The starting design is a nanobody that has no reliably predicted position on its target, human Elongator complex protein 6 (ELP6). All structures and binding outcomes here are computer predictions, not measurements.

The target sequence is: MFVELNNLLNTTPDRAEQGKLTLLCDAKTDGSFLVHHFLSFYLKANCKVCFVALIQSFSHYSIVGQKLGVSLTMARERGQLVFLEGLKSAVDVVFQAQKEPHPLQFLREANAGNLKPLFEFVREALKPVDSGEARWTYPVLLVDDLSVLLSLGMGAVAVLDFIHYCRATVCWELKGNMVVLVHDSGDAEDEENDILLNGLSHQSHLILRAEGLATGFCRDVHGQLRILWRRPSQPAVHRDQSFTYQYKIQDKSVSFFAKGMSPAVL

The starting nanobody is: QVQLVESGGGLVQAGGSLRLSCAASGFTFQAYVMAWFRRAPGKEREFVAAISRSAGYTEYTDSVEGRFTISRDHAKNTVSLQMNSLRPEDTAVYYCAADTGGYFMTSPDDYDYWGQGTRVTVSA

A model of the two together, with the target as the first chain:
Amino acid sequence: MFVELNNLLNTTPDRAEQGKLTLLCDAKTDGSFLVHHFLSFYLKANCKVCFVALIQSFSHYSIVGQKLGVSLTMARERGQLVFLEGLKSAVDVVFQAQKEPHPLQFLREANAGNLKPLFEFVREALKPVDSGEARWTYPVLLVDDLSVLLSLGMGAVAVLDFIHYCRATVCWELKGNMVVLVHDSGDAEDEENDILLNGLSHQSHLILRAEGLATGFCRDVHGQLRILWRRPSQPAVHRDQSFTYQYKIQDKSVSFFAKGMSPAVL
Amino acid sequence: QVQLVESGGGLVQAGGSLRLSCAASGFTFQAYVMAWFRRAPGKEREFVAAISRSAGYTEYTDSVEGRFTISRDHAKNTVSLQMNSLRPEDTAVYYCAADTGGYFMTSPDDYDYWGQGTRVTVSA
């Protein structure tokens, strides 16, 4: 986990709020360092983690995890981490649901907009242990990334429905947390991307947006991070808090520099 | 060169209506979230309303919800704010703003482009 990001978010693994959805977003840059941060953060918080990795392999996250002070291999072996690999997970989910071999089965299930098998996998992975063993602090779902579901032909509404079912189970019923990544395509004609971003933003407690620099770059600045706190629990004053920082990614850390800060209305 | 030019401000009596318009040029209008902010005398700029890139989603500050309506016209590259049931506390300079974010931000510091403002005065 990145200590400087924890400082900006005013949190540590033992103080994190529960029952919340965090939206990670990137535009014109790779925001995946945020996924690695939250993966290591919740593993260090002794949480039960279900990680749906739709893009990268286990080895990819394991290499980065080691630099951040976590062993994903050990977390998986001790039952703390349930890891679902992209194409393999789609095939496995379809086989459990249908039990019939077909070369293109997963494409048909994806095009049907049927994410119920994936939801059932998440629910099974994070269900409480009935043996009275309170080994884990709370359950956490991470998804890297939801934009892949749009690329596979799912509609934004189907993806939002999937996230709603996950929130009802993981956040509301189990008092756990969710973290999801969505890429902003930046394409003005991409309505599905716009619907997904706005729909997830409405459901989120915290939004982290990594943005690329235009043509100008400083050798010591790799991008900009916008932090939006949504505070739906304070209905008397419906005002979000927003902060902006520049950042530099290093091998084992990320440094943040204040760009400008809007006054928070308390 | 990006330009945002507001118009339609003026003096109006309480309970009246006014329509603000913002003409945008120098960028791909559809790629931007558009917003209205306002600054009352002696106060900081505050969020009023925003409209998504596709125009399918809008957000309002609580004090104007139900009275103000934001809209956009991609053919004319304009965003508008219809202000109904105006009150003296709506008196402010109104600013049009634009950002490439995929969703709304309510802080002025998150918007890259600004108009010069148009003055609205609501008399009792």

Numbering runs sequentially along each chain, with no antibody scheme. ELP6 residues are always marked as the target's, and all others belong to the nanobody, whose binding loops are CDR1, CDR2 and CDR3. Each step modifies the current lead, the best design so far, and is compared with it.

What happens when two CDR3 glycines, neither with a known contact, become hydrophobic through G101L and G102I? Predicted affinity falls, and the starting design remains the current lead. The variant also lacks a settled pose, so contacts cannot explain the decline.

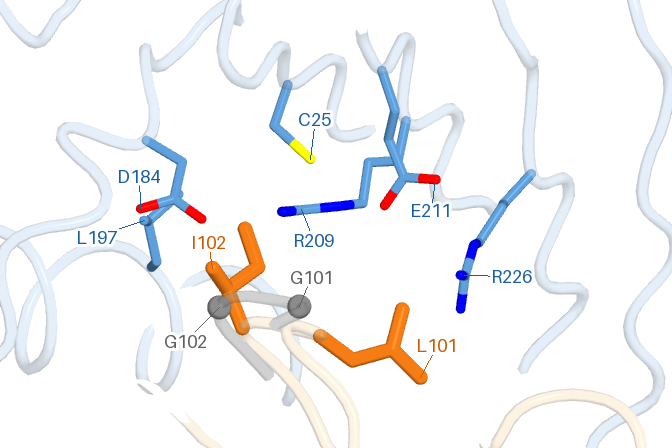
G101L and G102I, with old residues gray and new ones orange, appear with target residues in blue, including D184, L197 and R209. Dashes in these pictures mark polar contacts in a single prediction; the text follows the consensus of the predictions, so the two can differ.

Does it matter if D109T removes a negative charge from CDR3, again at a residue with no defined partner? Predicted binding is essentially unchanged, and the substitution is not kept. T109 only grazes target S242, which fits its lack of effect.

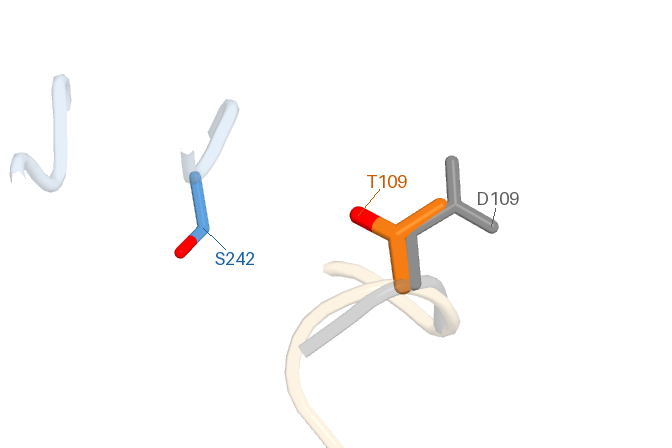
D109T is shown by target S242, with the old binder laid onto the new pose.

How does the starting design respond to A55G in CDR2 with F104Y in CDR3, where neither old residue can be placed against the target? The pair is predicted to improve binding, and this variant becomes the current lead. G55 makes no consistent contact. Y104 rests against target R230 and hydrogen-bonds to target H202, with backbone hydrogen bonds to target N198 and R230. Tyrosine keeps the aromatic ring and adds a hydroxyl that plausibly suits this polar patch, although G55 may also help by letting its loop turn more easily.

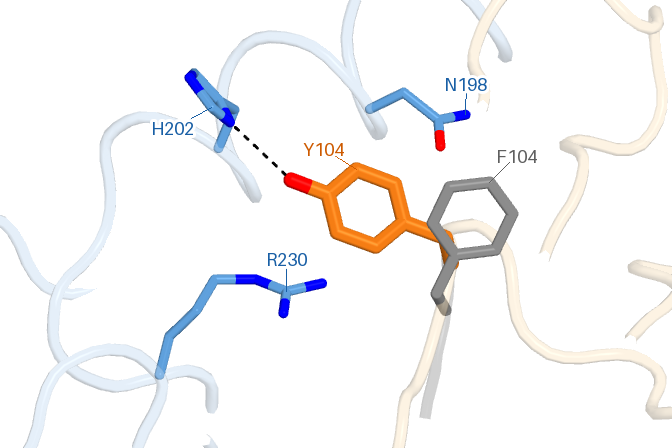
F104Y is shown with target N198, H202 and R230.

What do the longer polar side chains of G101Q and T106K do in CDR3? In the current lead, G101 brushes target D184 and R209, while T106 hydrogen-bonds to D240 in a target loop. Predicted affinity falls sharply, and no dependable pose remains. Lysine might seem a natural partner for aspartate, but it may be too long to replace threonine's bond. Crowding by Q101 is equally possible.

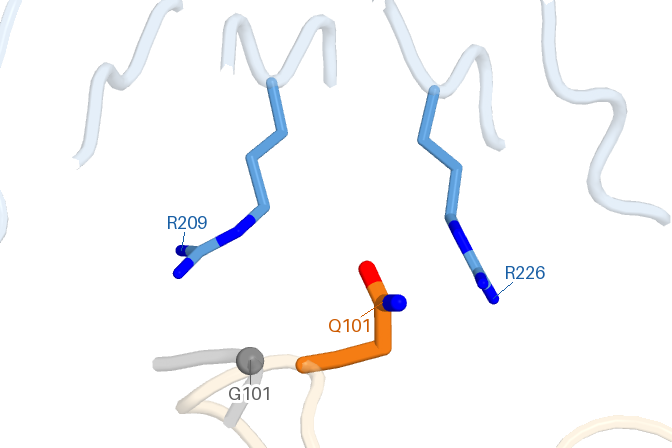
G101Q is shown with target R209 and R226.

What about G101T, paired with Y57M in CDR2? G101 has only those light contacts, whereas Y57 lies against the target's helical residues I195, N198 and G199. The combination is predicted to be very damaging, and the nanobody's placement becomes uncertain. Losing the flat ring could weaken packing on the helix, or branched threonine could strain CDR3. This step cannot separate the two.

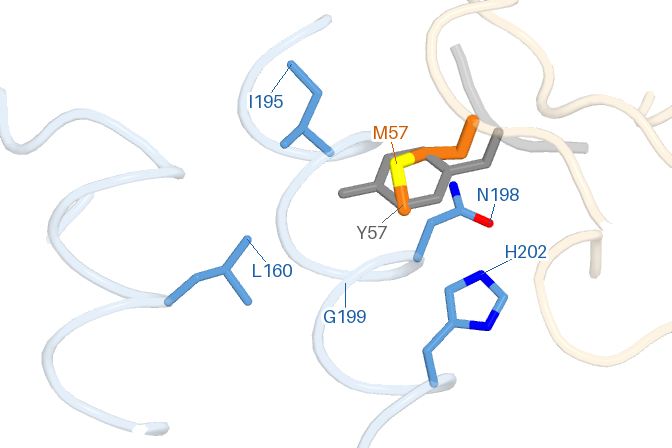
Y57M is shown with target residues including I195, N198, G199 and H202.

How does G101S fare alongside A31R in CDR1? G101 sits at the edge of target D184 and R209, and A31 skims the target's loop residues G186 and A188. Predicted affinity rises greatly, and both substitutions enter the current lead. S101 forms a backbone hydrogen bond with target R209, while R31 lies near target K28, a pairing of like charges that offers no obvious benefit.

Contacts also change elsewhere. S54 now packs against target E191 and Y103 against target L197, while R53 approaches the similarly charged target R209. Lost are Y57's packing with target I195, E59's salt bridge to target R239 and T100's backbone bond to target R209. The gain may reflect this wider resettling, and neither substitution can take sole credit.

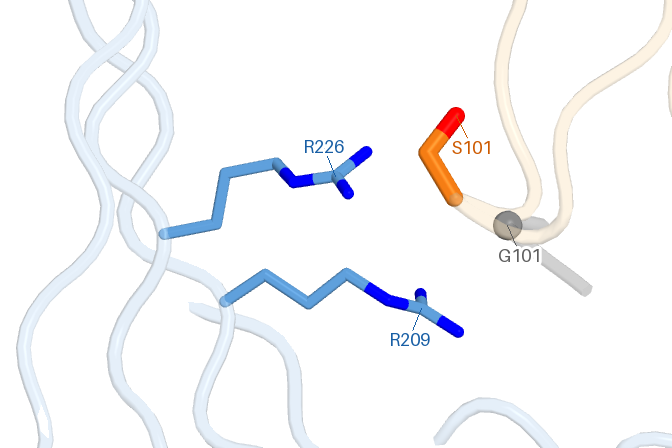
G101S is shown with target R209 and R226.

What follows from Q30D in CDR1 together with G102L in CDR3? Q30 leans on target A188, and G102 makes a backbone hydrogen bond with target N198. This step is predicted to impair binding severely, leaving no trustworthy pose. Glycine may permit a close approach or backbone shape that leucine cannot. That would fit the earlier decline with G102I, though neither substitution is tested alone.

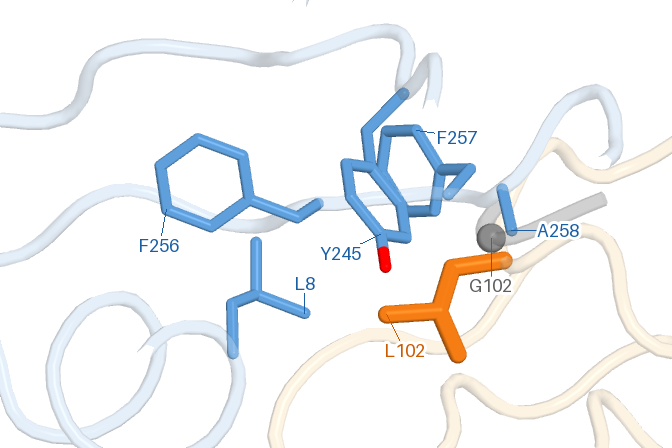
G102L is shown with target residues including Y245, F256 and F257, with the old binder laid onto the new pose.

What is the effect of S54G alone? This CDR2 serine nestles against the target's helical E191 and D194, and bonds to the latter through both backbone and side chain. Predicted affinity drops steeply, and the pose is no longer well defined. The likely reason is that glycine removes a hydroxyl well placed for the target's carboxylate, and it may also loosen the loop.

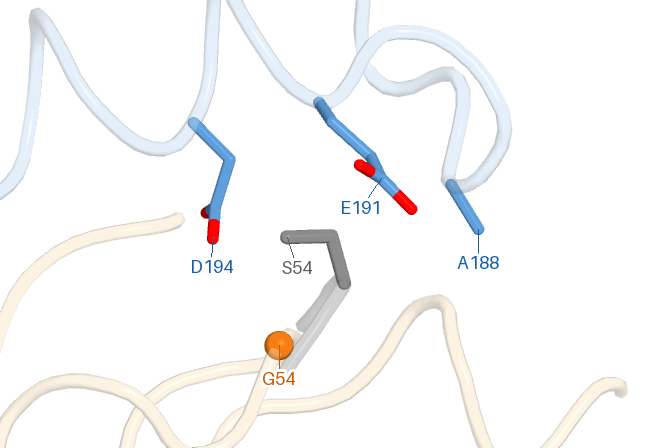
S54G is shown with target A188, E191 and D194.

How does CDR3 take S101E with Y103L? S101 has its backbone bond to target R209, and Y103 spans the target's helical L197 and S201 and its strand residues I207, R209 and L228. The pair is predicted to be highly damaging, with no clear binding position. Leucine probably cannot cover the same surface as tyrosine, and glutamate may fit poorly despite the nearby positive charge.

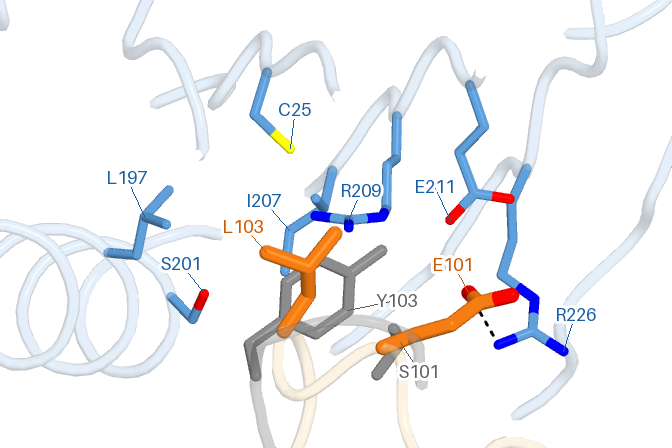
S101E and Y103L are shown with target residues including L197, S201, I207 and R209.

And what if S101Y is the only substitution, replacing the serine whose backbone bonds to target R209? Predicted affinity falls far below that of the current lead. Y101 packs against target R209, E211 and R226 and hydrogen-bonds to target Q224 and R226. Y104 gains a bond to target R230, and D110 a salt bridge to target R226. However, the backbone bond at 101 disappears, along with T106's backbone bond to target D240 and Q30's packing against target A188. The bulky ring seems to gain its contacts by disturbing more valuable ones.

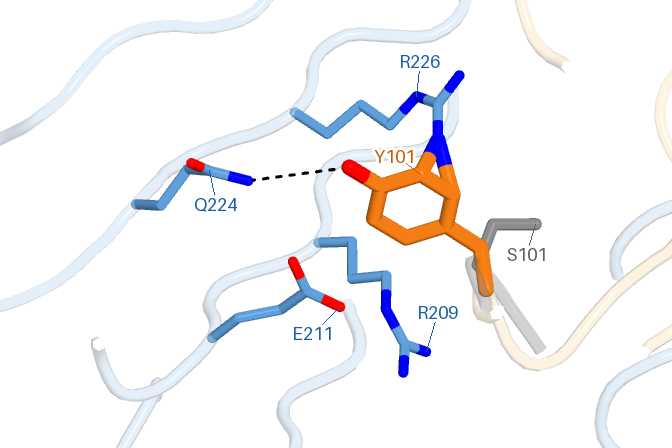
S101Y is shown with target R209, E211, Q224 and R226.

What comes of combining Q30R in CDR1 with E59Y in CDR2? Q30 rests on target A188, while E59 scarcely reaches target H202. The combination is predicted to be advantageous and is carried into the current lead. R30 keeps the contact with target A188, and Y59 now packs against target H202. An aromatic ring beside histidine is a plausible source of the gain, but arginine could also help near this acidic stretch of the target.

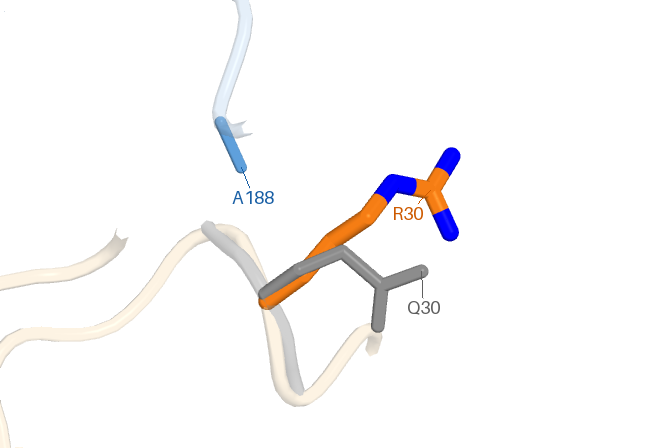
Q30R is shown with target A188.

What happens when R30Q restores the glutamine and G55Y adds a ring to CDR2? R30 lies against target A188, and G55 lightly touches target D194. These substitutions are predicted to impair binding greatly, and the nanobody loses its defined position. Since Q30 is compatible with a settled pose in earlier designs, suspicion falls on Y55, which may crowd the target helix or distort the CDR2 turn.

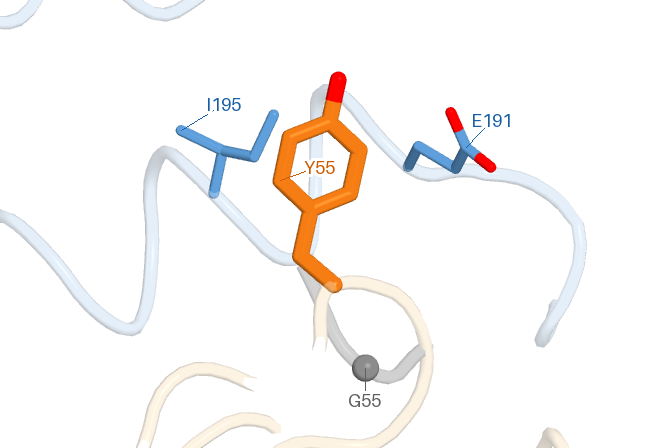
G55Y is shown with target E191 and I195.

How do the neighbouring CDR2 substitutions S52H and R53S compare with the current lead? S52 hydrogen-bonds to target D194, and R53 forms salt bridges with target D184 and D194. Predicted affinity is much lower, and no reliable pose emerges. Serine cannot replace arginine's reach or charge, and histidine may be too large at 52, so either could disrupt this polar network.

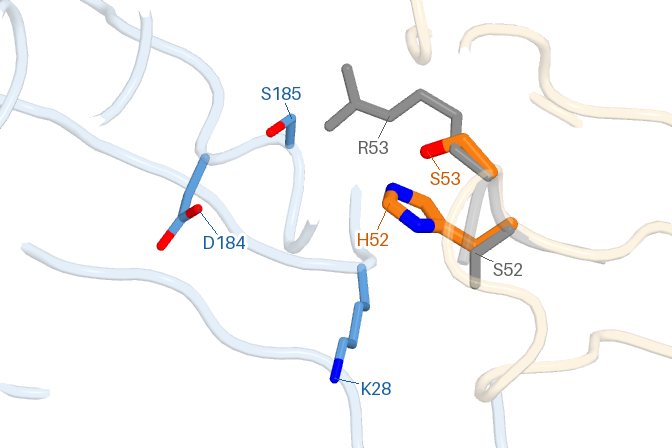
S52H and R53S are shown with target K28, D184 and S185, with the old binder laid onto the new pose.

What does M105Y do, at a CDR3 methionine in only faint contact with target R226, L228 and D240? It is predicted to be strongly damaging. Y105 packs against target R226, but the pose shifts. Y57 gains a hydrogen bond to the backbone of target I195 and D62 engages target H238, while S52 loses its bond to target D194 and S54 its packing against target E191. The rigid ring in CDR3 apparently moves the nanobody enough to loosen CDR2's hold.

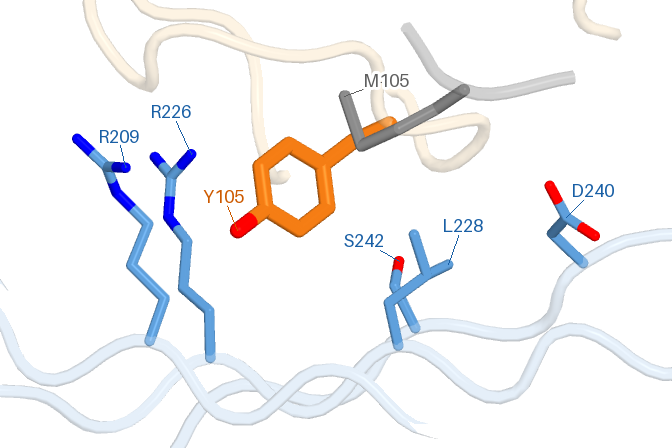
M105Y is shown with target residues including R226, L228 and D240.

The best design overall carries Q30R, A31R, A55G, E59Y, G101S and F104Y. It has a confidently modelled interface and far higher predicted affinity than the start.

Its sequence is: QVQLVESGGGLVQAGGSLRLSCAASGFTFRRYVMAWFRRAPGKEREFVAAISRSGGYTYYTDSVEGRFTISRDHAKNTVSLQMNSLRPEDTAVYYCAADTSGYYMTSPDDYDYWGQGTRVTVSA

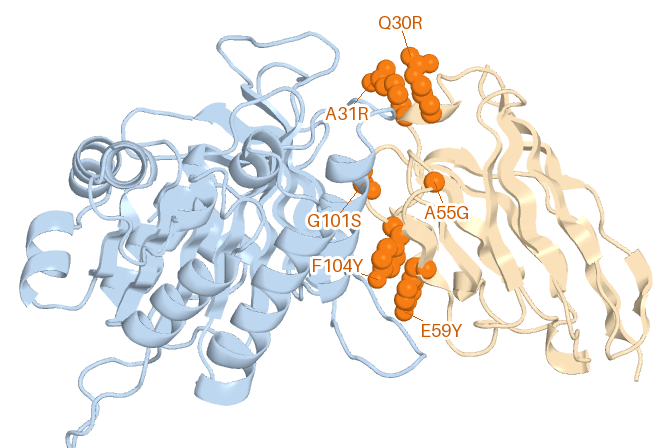
The final complex shows the target in pale blue and the nanobody in pale orange, with side chains that differ from the start as orange spheres.

Against ELP6, the predictions favor a CDR2 that meets the target's acidic patch with small hydroxyl groups and a positive charge: S52 and S54 bond to target D194, and R53 bridges target D184 and D194. They also favor aromatic side chains along the adjoining surface, with Y57 on target N198 and G199, Y59 and Y104 at target H202, and Y103 reaching from target L197 to target I207 and L228.

In CDR3, small residues at 101 and 102 appear to allow backbone bonds to target R209 and N198. D99 pairs with target R226, while T106 and D110 hydrogen-bond to target D240 and S242 respectively. Arginines at 30 and 31 belong to favored pairs, but their own value is unresolved.

The predictions most clearly disfavor removing the serine side chain at 54 or placing tyrosine at 101 or 105. Paired substitutions also caution against bulk at 55 and 102, and against giving up R53, Y57 or Y103. On this surface, preserving the modelled fit of CDR2 and CDR3 together seems to matter more than adding contacts at any one position.